Designing a nanobody against molybdopterin converting factor subunit 1

Target, molybdopterin converting factor subunit 1 from Rhodobacterales: MQVYYFSWVREKVGTGQEEIQTNSNTVKDLIDELSSKGENYTLAFSNLEHIKVAVDQVFVSDFNHPIKNAKEIAFFPPVTGG

Starting nanobody (both chains numbered sequentially): QVKLQQSGGGLVQPGGSLRLSCAASESTSRMGLTGWYRQAPGNQRELVATILGEDIIEYADSVKGRFTISRDNAKNTVYLQMNNLEPGDTAVYYCNLEVHYPGGGSGDYWGQGTQVTVSS

Predicted complex (target, then binder):
């Protein structure tokens, strides 16, 4: 599974992309797994209300969304209103 | 190195329309995030619209229903159609492209900005 990080998420994680081998079944499970990889990941995922997710180029609003057969996942910041 | 060339700004009356263009110097991967930002004098730069890949699109509340972001992959260009413009839309507009290439590598590129002025 290919994971992409954009903007400040990329800056905190320290890379824009990586291949992850995972048994996680949902977006939430994957975030928990990624958060445990190191301090930079813990900091990046410390406030999930500021993170948007796309699974196979489909926007996901529910982090219980399944990922078992997903090929790519992107994490990116929301557009905040003015 | 990707270079972003912006065009389409100018002076327009309230209620008018402009289309901004952000042309990339080379083809980008599907995993690219293009953002339109604006900055008025004395304010911080504000993100107003994004497109991720083909059709994952978001807008700031202040521009929803008036601005439309779109992409022409044949021209490596992202557009911002701005309708029903208001004086509060007056700013320098910047495009940003963040792209992740197959096989690794990433880029974060900015256009030089274009002035949009909305006045009667």
């Amino acid at each position: 599974m290919q994971v992409y990080y954009f903007s400040w998420v990329r800056e905190k994680v320290g890379t824009g992309q990586e291949e992850i081998q995972t048994n996680s079944n949902t977006v939430k499970d994957l975030i928990d797994e990624l958060s445990s990889k190191g301090e930079n990941y813990t900091l990046a995922f410390s406030n999930l209300e500021h993170i948007k997710v796309a699974v196979d180029q489909v926007f996901v609003s529910d982090f219980n969304h399944p990922i078992k057969n997903a090929k790519e996942i992107a994490f990116f910041p929301p557009v905040t209103g003015g | 190195q990707v270079k972003l060339q912006q065009s389409g700004g100018g002076l327009v009356q309230p209620g008018g329309s402009l289309r901004l263009s952000c042309a990339a110097s080379e083809s980008t991967s599907r995993m690219g995030l293009t953002g339109w930002y604006r900055q008025a004098p004395g304010n911080q730069r504000e993100l107003v619209a994004t497109i991720l890949g083909e059709d994952i699109i978001e807008y700031a509340d202040s521009v929803k229903g008036r601005f439309t972001i779109s992409r022409d992959n044949a021209k490596n260009t992202v557009y911002l159609q701005m309708n029903n413009l208001e004086p509060g839309d007056t700013a320098v507009y910047y495009c940003n492209l963040e792209v992740h290439y197959p096989g690794g590598g990433s880029g974060d590129y900015w256009g030089q900005g274009t002035q949009v002025t909305v006045s009667s």

All structures and binding outcomes here were computed, not measured.

1. With lysine in place of Leu33 (CDR1) and proline in place of Glu58 (CDR2), the nanobody was predicted to bind far worse. Leu33 had rested against the target's Phe6, and Glu58 against its Val79. The candidate could not be placed reliably. A charge beside an aromatic ring or a proline-constrained backbone could have been responsible.

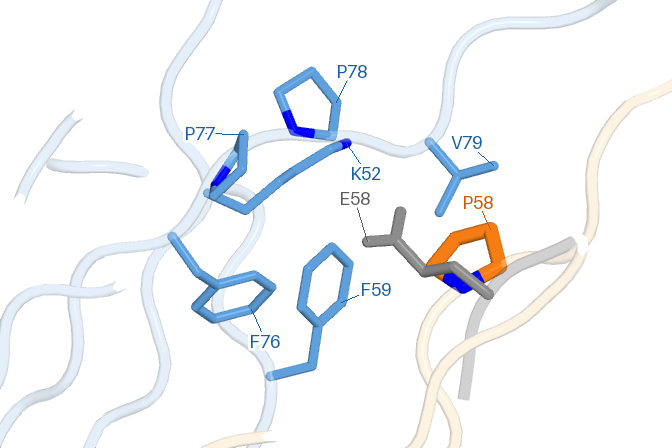
Proline in place of Glu58, overlaid on the earlier pose near target Lys52 and Val79, with the old side chain gray, the new orange and target residues blue. Each close-up shows one of several predicted models, with close polar atoms joined by dashes; only those that persist from model to model count as bonds in the text.

2. Lysine in place of Gly32, serine in place of Ile56, phenylalanine in place of Glu58 and threonine in place of Gly104 made predicted binding much weaker. Phe58 reached the target's Phe59 and Phe76 as well as Val79, but the smaller Ser56 kept only Phe59, losing target Gln57. Positions 32 and 104 had little contact either way. The extra aromatic packing evidently did not make up for the combined cost.

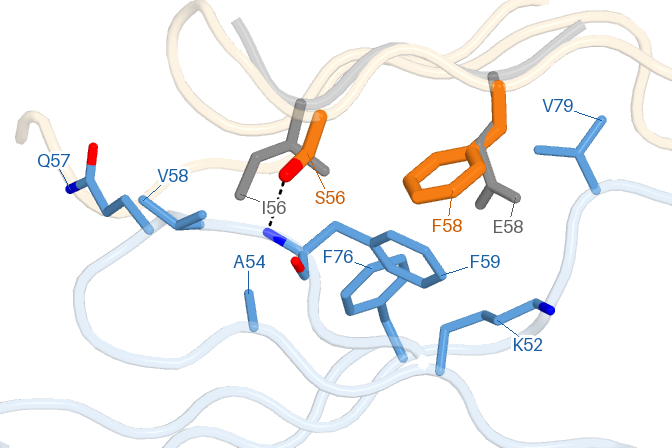
Phenylalanine in place of Glu58 and serine in place of Ile56, near target Gln57, Phe59 and Phe76.

3. This candidate had valine in place of Thr50, phenylalanine in place of Tyr59, glycine in place of Glu98 and tyrosine in place of Gly104. Its expected binding fell far below that of the template, the best design so far. No dependable pose emerged. Thr50 had touched target Val79, while positions 59 and 104 were peripheral. The likeliest culprit was the loss of CDR3's Glu98, which had packed against target Phe6, hydrogen-bonded to the Ser7 backbone and formed a salt bridge with Arg10.

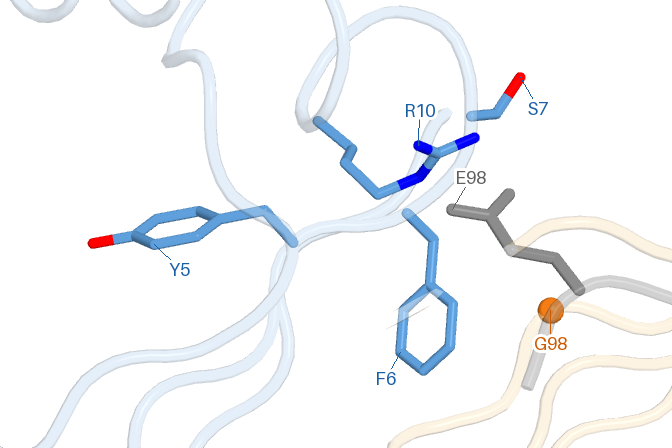
Glycine in place of Glu98, near target Phe6, Ser7 and Arg10.

4. Aspartate in place of Glu58 was judged better in predicted binding, and became the template. Glutamate had only packed against the target's Val79. Aspartate kept that contact and added a salt bridge to Lys52 and a hydrogen bond to the Val79 backbone. Being one methylene shorter apparently put the carboxylate within reach of both partners. Elsewhere, binder Arg30 gained contact with target Gln57, and binder Ile56 with target Phe76.

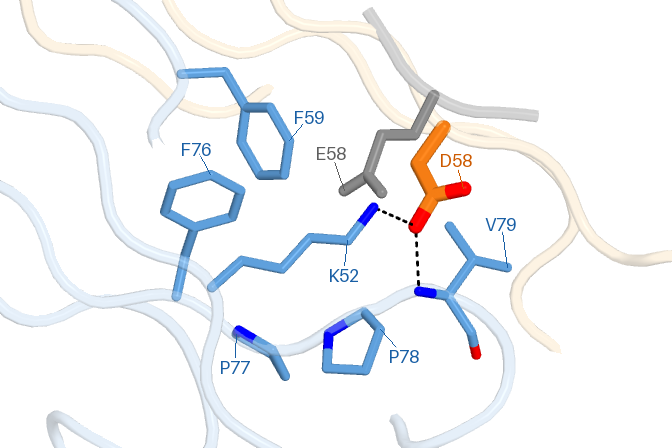
Aspartate in place of Glu58, near target Lys52 and Val79.

5. With glutamine in place of Thr50 and valine in place of His100, the nanobody plausibly bound worse, by this prediction. Gln50 added a hydrogen bond to the target's Pro77 backbone. Val100 still packed against target Tyr4, Phe6 and Gly16 and reached Gln17, but could not make histidine's hydrogen bonds to the Tyr5 and Gly16 backbones. CDR3 gained other hydrogen bonds, yet binder Asp58 lost its salt bridge to Lys52, which may have mattered more.

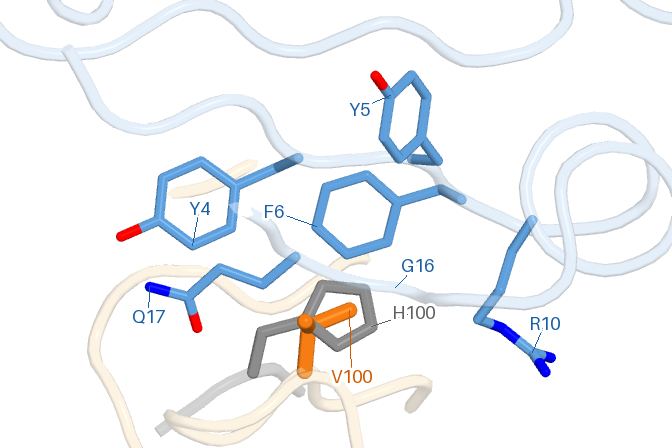
Valine in place of His100, near target Tyr4, Phe6 and Gly16.

6. Glycine in place of His100 made little difference to predicted binding, so the template stayed. Histidine's packing and hydrogen bonds gave way to glancing contacts. However, binder Tyr101 now paired backbone to backbone with target Gly16 and Gln17, and binder Glu98 gained a hydrogen bond to target Ser7. A more flexible loop may have compensated for the missing side chain.

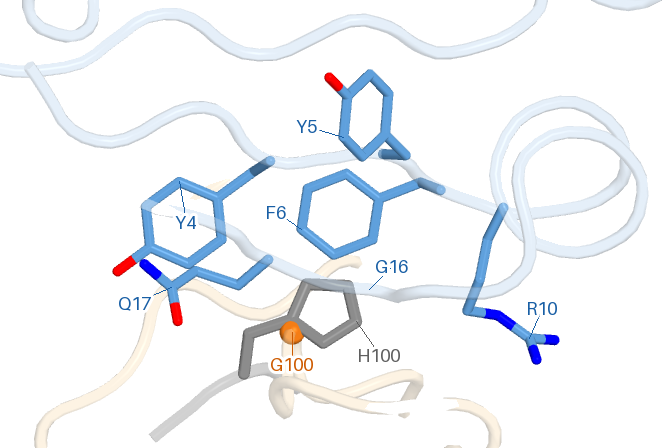
Glycine in place of His100, near target Tyr4, Gly16 and Gln17.

7. For alanine in place of Glu98, expected binding was much weaker than the template's. Alanine still touched the target's Phe6, but the Arg10 salt bridge and the hydrogen bond to the Ser7 backbone were gone. As a lone substitution, this pointed to the carboxylate as an anchor and supported the suspicion raised by candidate 3.

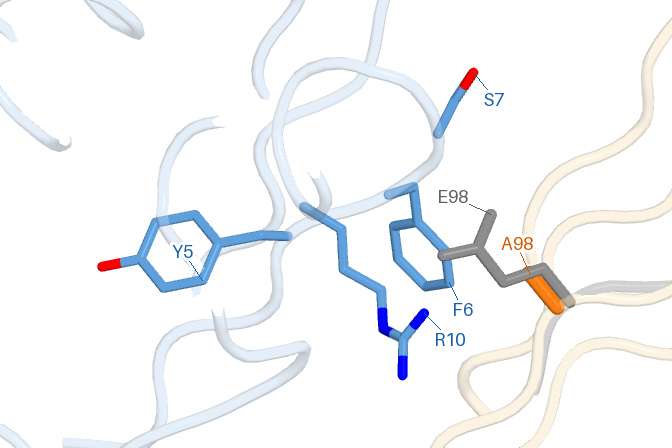
Alanine in place of Glu98, near target Phe6, Ser7 and Arg10.

8. Histidine in place of Arg30 was judged equivalent in predicted binding and was not kept. Arginine had lain against the target's Gln57, which the shorter histidine only grazed. That CDR1 contact seemed to contribute little.

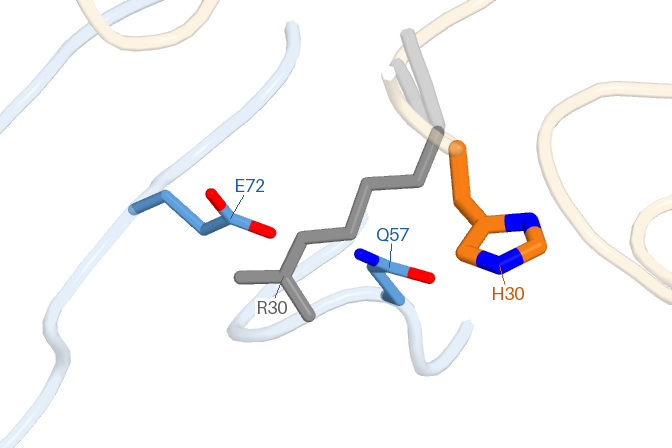
Histidine in place of Arg30, near target Gln57 and Glu72.

9. With methionine in place of His100 and threonine in place of Ser106, the nanobody was predicted to bind better, and both were carried forward. Met100 kept the packing against target Tyr4, Phe6 and Gly16 without histidine's hydrogen bonds, and binder Glu98 gained one to target Ser7. Position 106 shifted from brushing target Gln17 to brushing Gly16. A flexible, nonpolar side chain may suit those aromatic rings, though neither substitution was tested alone.

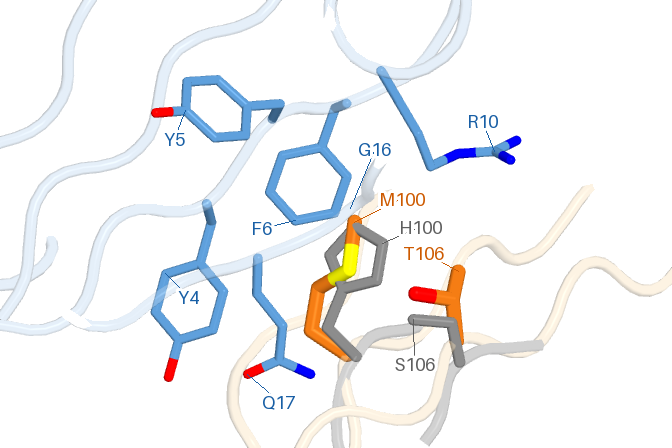
Methionine in place of His100 and threonine in place of Ser106, near target Tyr4, Phe6 and Gly16.

10. Threonine in place of Gly32, threonine in place of Ile57, tryptophan in place of Tyr101 and threonine in place of Gly105 made predicted binding stronger, and all four entered the template. Binder residues 101 and 105 still hydrogen-bonded to target Gln17 through their backbones, residue 32 still skimmed target Phe6, and residue 57 made no lasting contact. The contacts did not explain the gain, although replacing two glycines might have stiffened the loops.

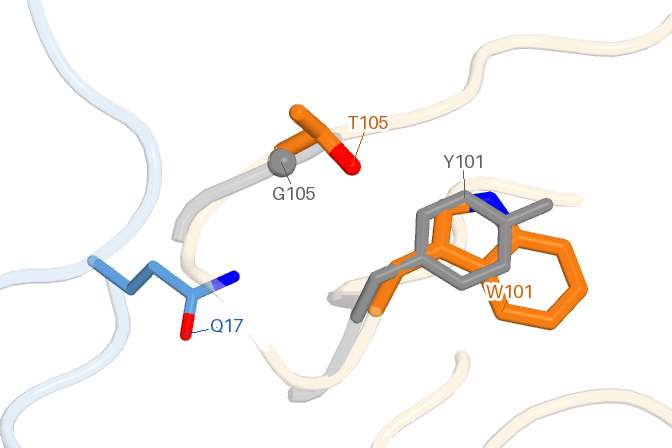
Tryptophan in place of Tyr101 and threonine in place of Gly105, near target Gln17.

11. For proline in place of Asp58, expected binding was far weaker than the template's. Proline retained contact with the target's Val79 but could form neither the Lys52 salt bridge nor the hydrogen bond to the Val79 backbone. Packing alone appeared insufficient, and the ring may also have distorted the binder's backbone.

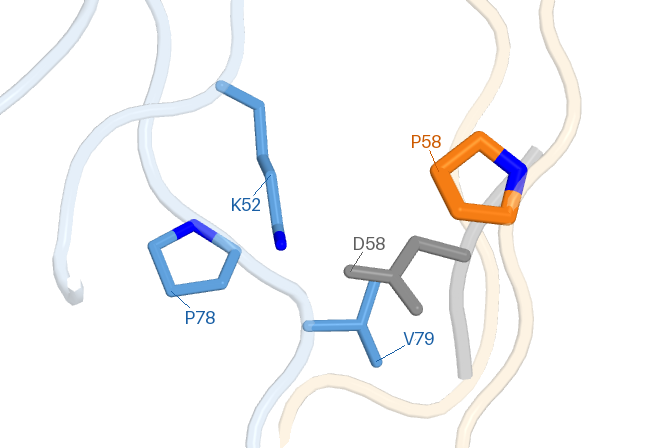
Proline in place of Asp58, near target Lys52 and Val79.

12. Leucine in place of Thr105 was judged on par in predicted binding, leaving the template unchanged. The hydrogen bond to target Gln17 survived, as it came from the binder's backbone. That probably explained why polar and nonpolar side chains served equally well.

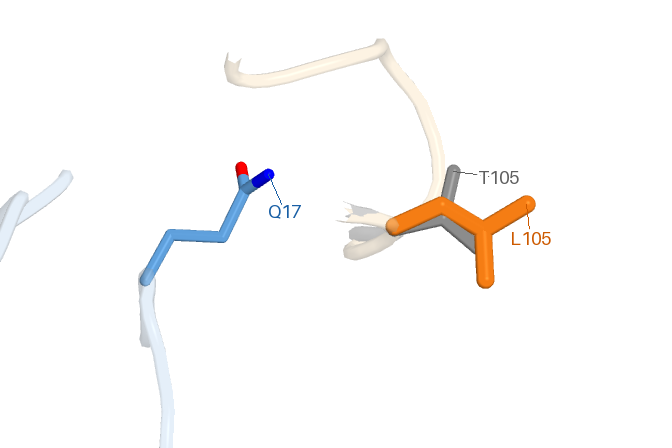
Leucine in place of Thr105, near target Gln17.

13. With arginine in place of Glu98 and phenylalanine in place of Asp108, the nanobody was predicted to bind far worse. Both acids had formed salt bridges with the target's Arg10, and Glu98 had also held Ser7. The candidate had no credible pose, plausibly because it removed both negative charges and set a positive one beside Arg10.

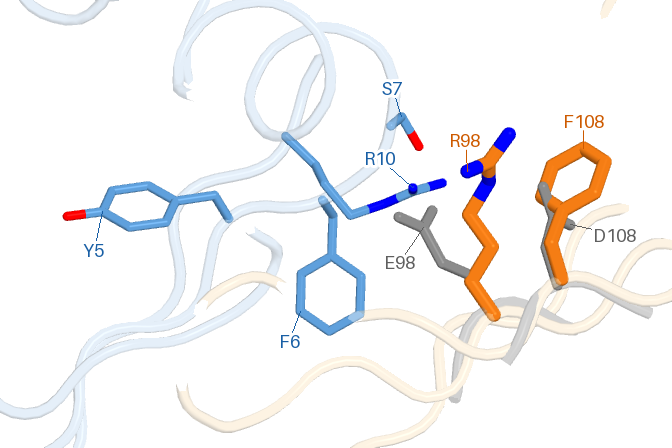
Arginine in place of Glu98 and phenylalanine in place of Asp108, overlaid on the earlier pose near target Ser7 and Arg10.

14. Glutamate in place of Asp58, a reversion, made predicted binding weaker. This time glutamate did form a salt bridge with target Lys52, but it lacked the hydrogen bond to the Val79 backbone, and binder Ile56 lost contact with target Phe76. Side-chain length therefore seemed to matter as well as charge.

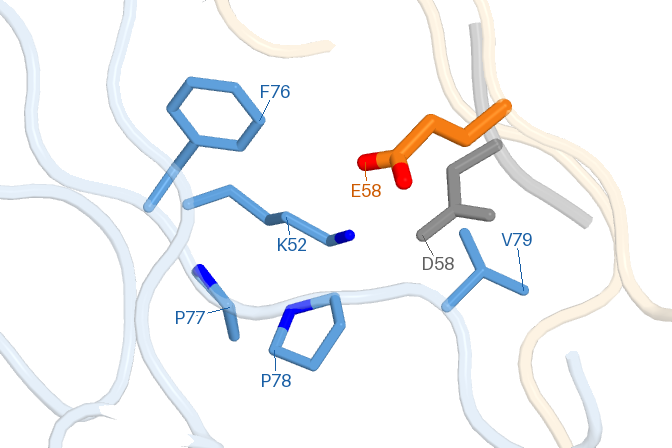
Glutamate in place of Asp58, near target Lys52, Phe76 and Val79.

15. For tryptophan in place of Arg30 and alanine in place of Leu33, expected binding was far below the template's. The pose was too uncertain to read new contacts. Arg30's contact with target Gln57 had looked dispensable, so trimming the leucine that covered target Phe6 was the likelier cause, though tryptophan's bulk could not be excluded.

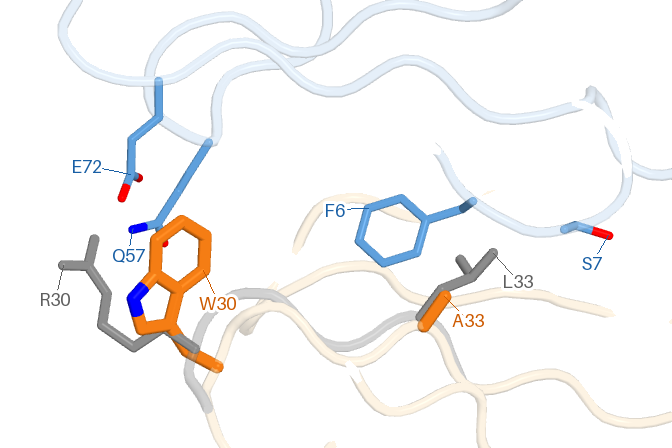
Tryptophan in place of Arg30 and alanine in place of Leu33, near target Phe6 and Gln57.

16. The candidate with lysine in place of Met31, glycine in place of Leu33, phenylalanine in place of Tyr59 and lysine in place of Gly104 was judged far worse in predicted binding. Its placement was unresolved. Met31 had packed against target Tyr4, Phe6, Gln57 and Glu72, and Leu33 against Phe6, whereas positions 59 and 104 hardly met the target. Stripping nonpolar cover from Phe6 was a reasonable explanation.

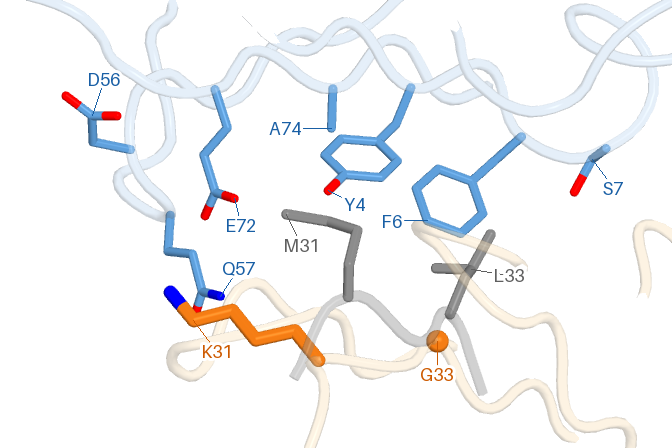
Lysine in place of Met31 and glycine in place of Leu33, overlaid on the earlier pose near target Tyr4 and Phe6.

17. With histidine in place of Arg30 and tryptophan in place of Asp108, predicted binding was about the same, and the template stayed. His30 kept contact with target Gln57 and added a hydrogen bond to Glu72. Trp108 gave up the salt bridge to target Arg10, and binder Thr105 lost its bond to target Gln17. Either gains offset losses, or Asp108 mattered less than Glu98.

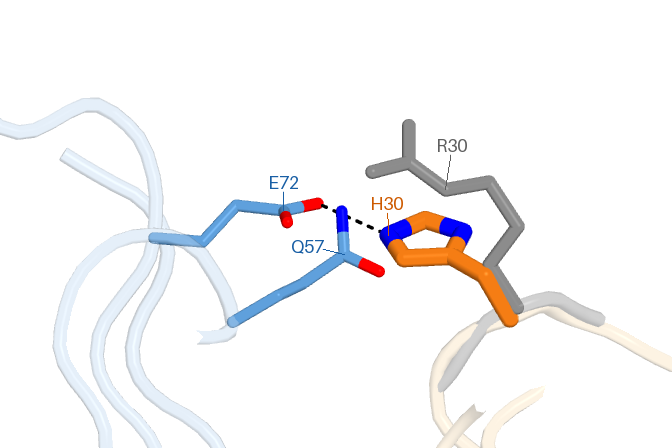
Histidine in place of Arg30, near target Gln57 and Glu72.

The best design was candidate 10, which combined the substitutions from candidates 4, 9 and 10. It had a confidently modelled interface and was predicted to bind far better than the starting nanobody: QVKLQQSGGGLVQPGGSLRLSCAASESTSRMTLTGWYRQAPGNQRELVATILGEDITDYADSVKGRFTISRDNAKNTVYLQMNNLEPGDTAVYYCNLEVMWPGGTTGDYWGQGTQVTVSS

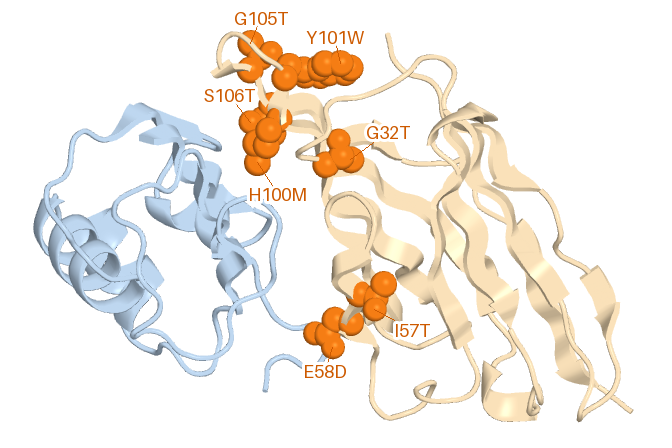
The final complex, with the target pale blue, the binder pale orange and side chains differing from the start as orange spheres.

The predictions favored two acidic anchors on the binder: glutamate at 98, facing the target's Ser7 and Arg10, and aspartate at 58, reaching Lys52 and the Val79 backbone. They also favored nonpolar cover for the target's Tyr4, Phe6 and Phe76, supplied by binder Met31, Leu33, Leu52, Ile56 and Met100. Leu33 was never changed alone, but every candidate that replaced it fared much worse. Position 100 tolerated glycine, and positions 30, 105 and 108 looked forgiving, with binder residues 101 and 105 holding target Gln17 through their backbones. The predictions argued against removing or reversing the charge at 98, against proline or the longer glutamate at 58, and, less directly, against small or charged residues at 31 and 33.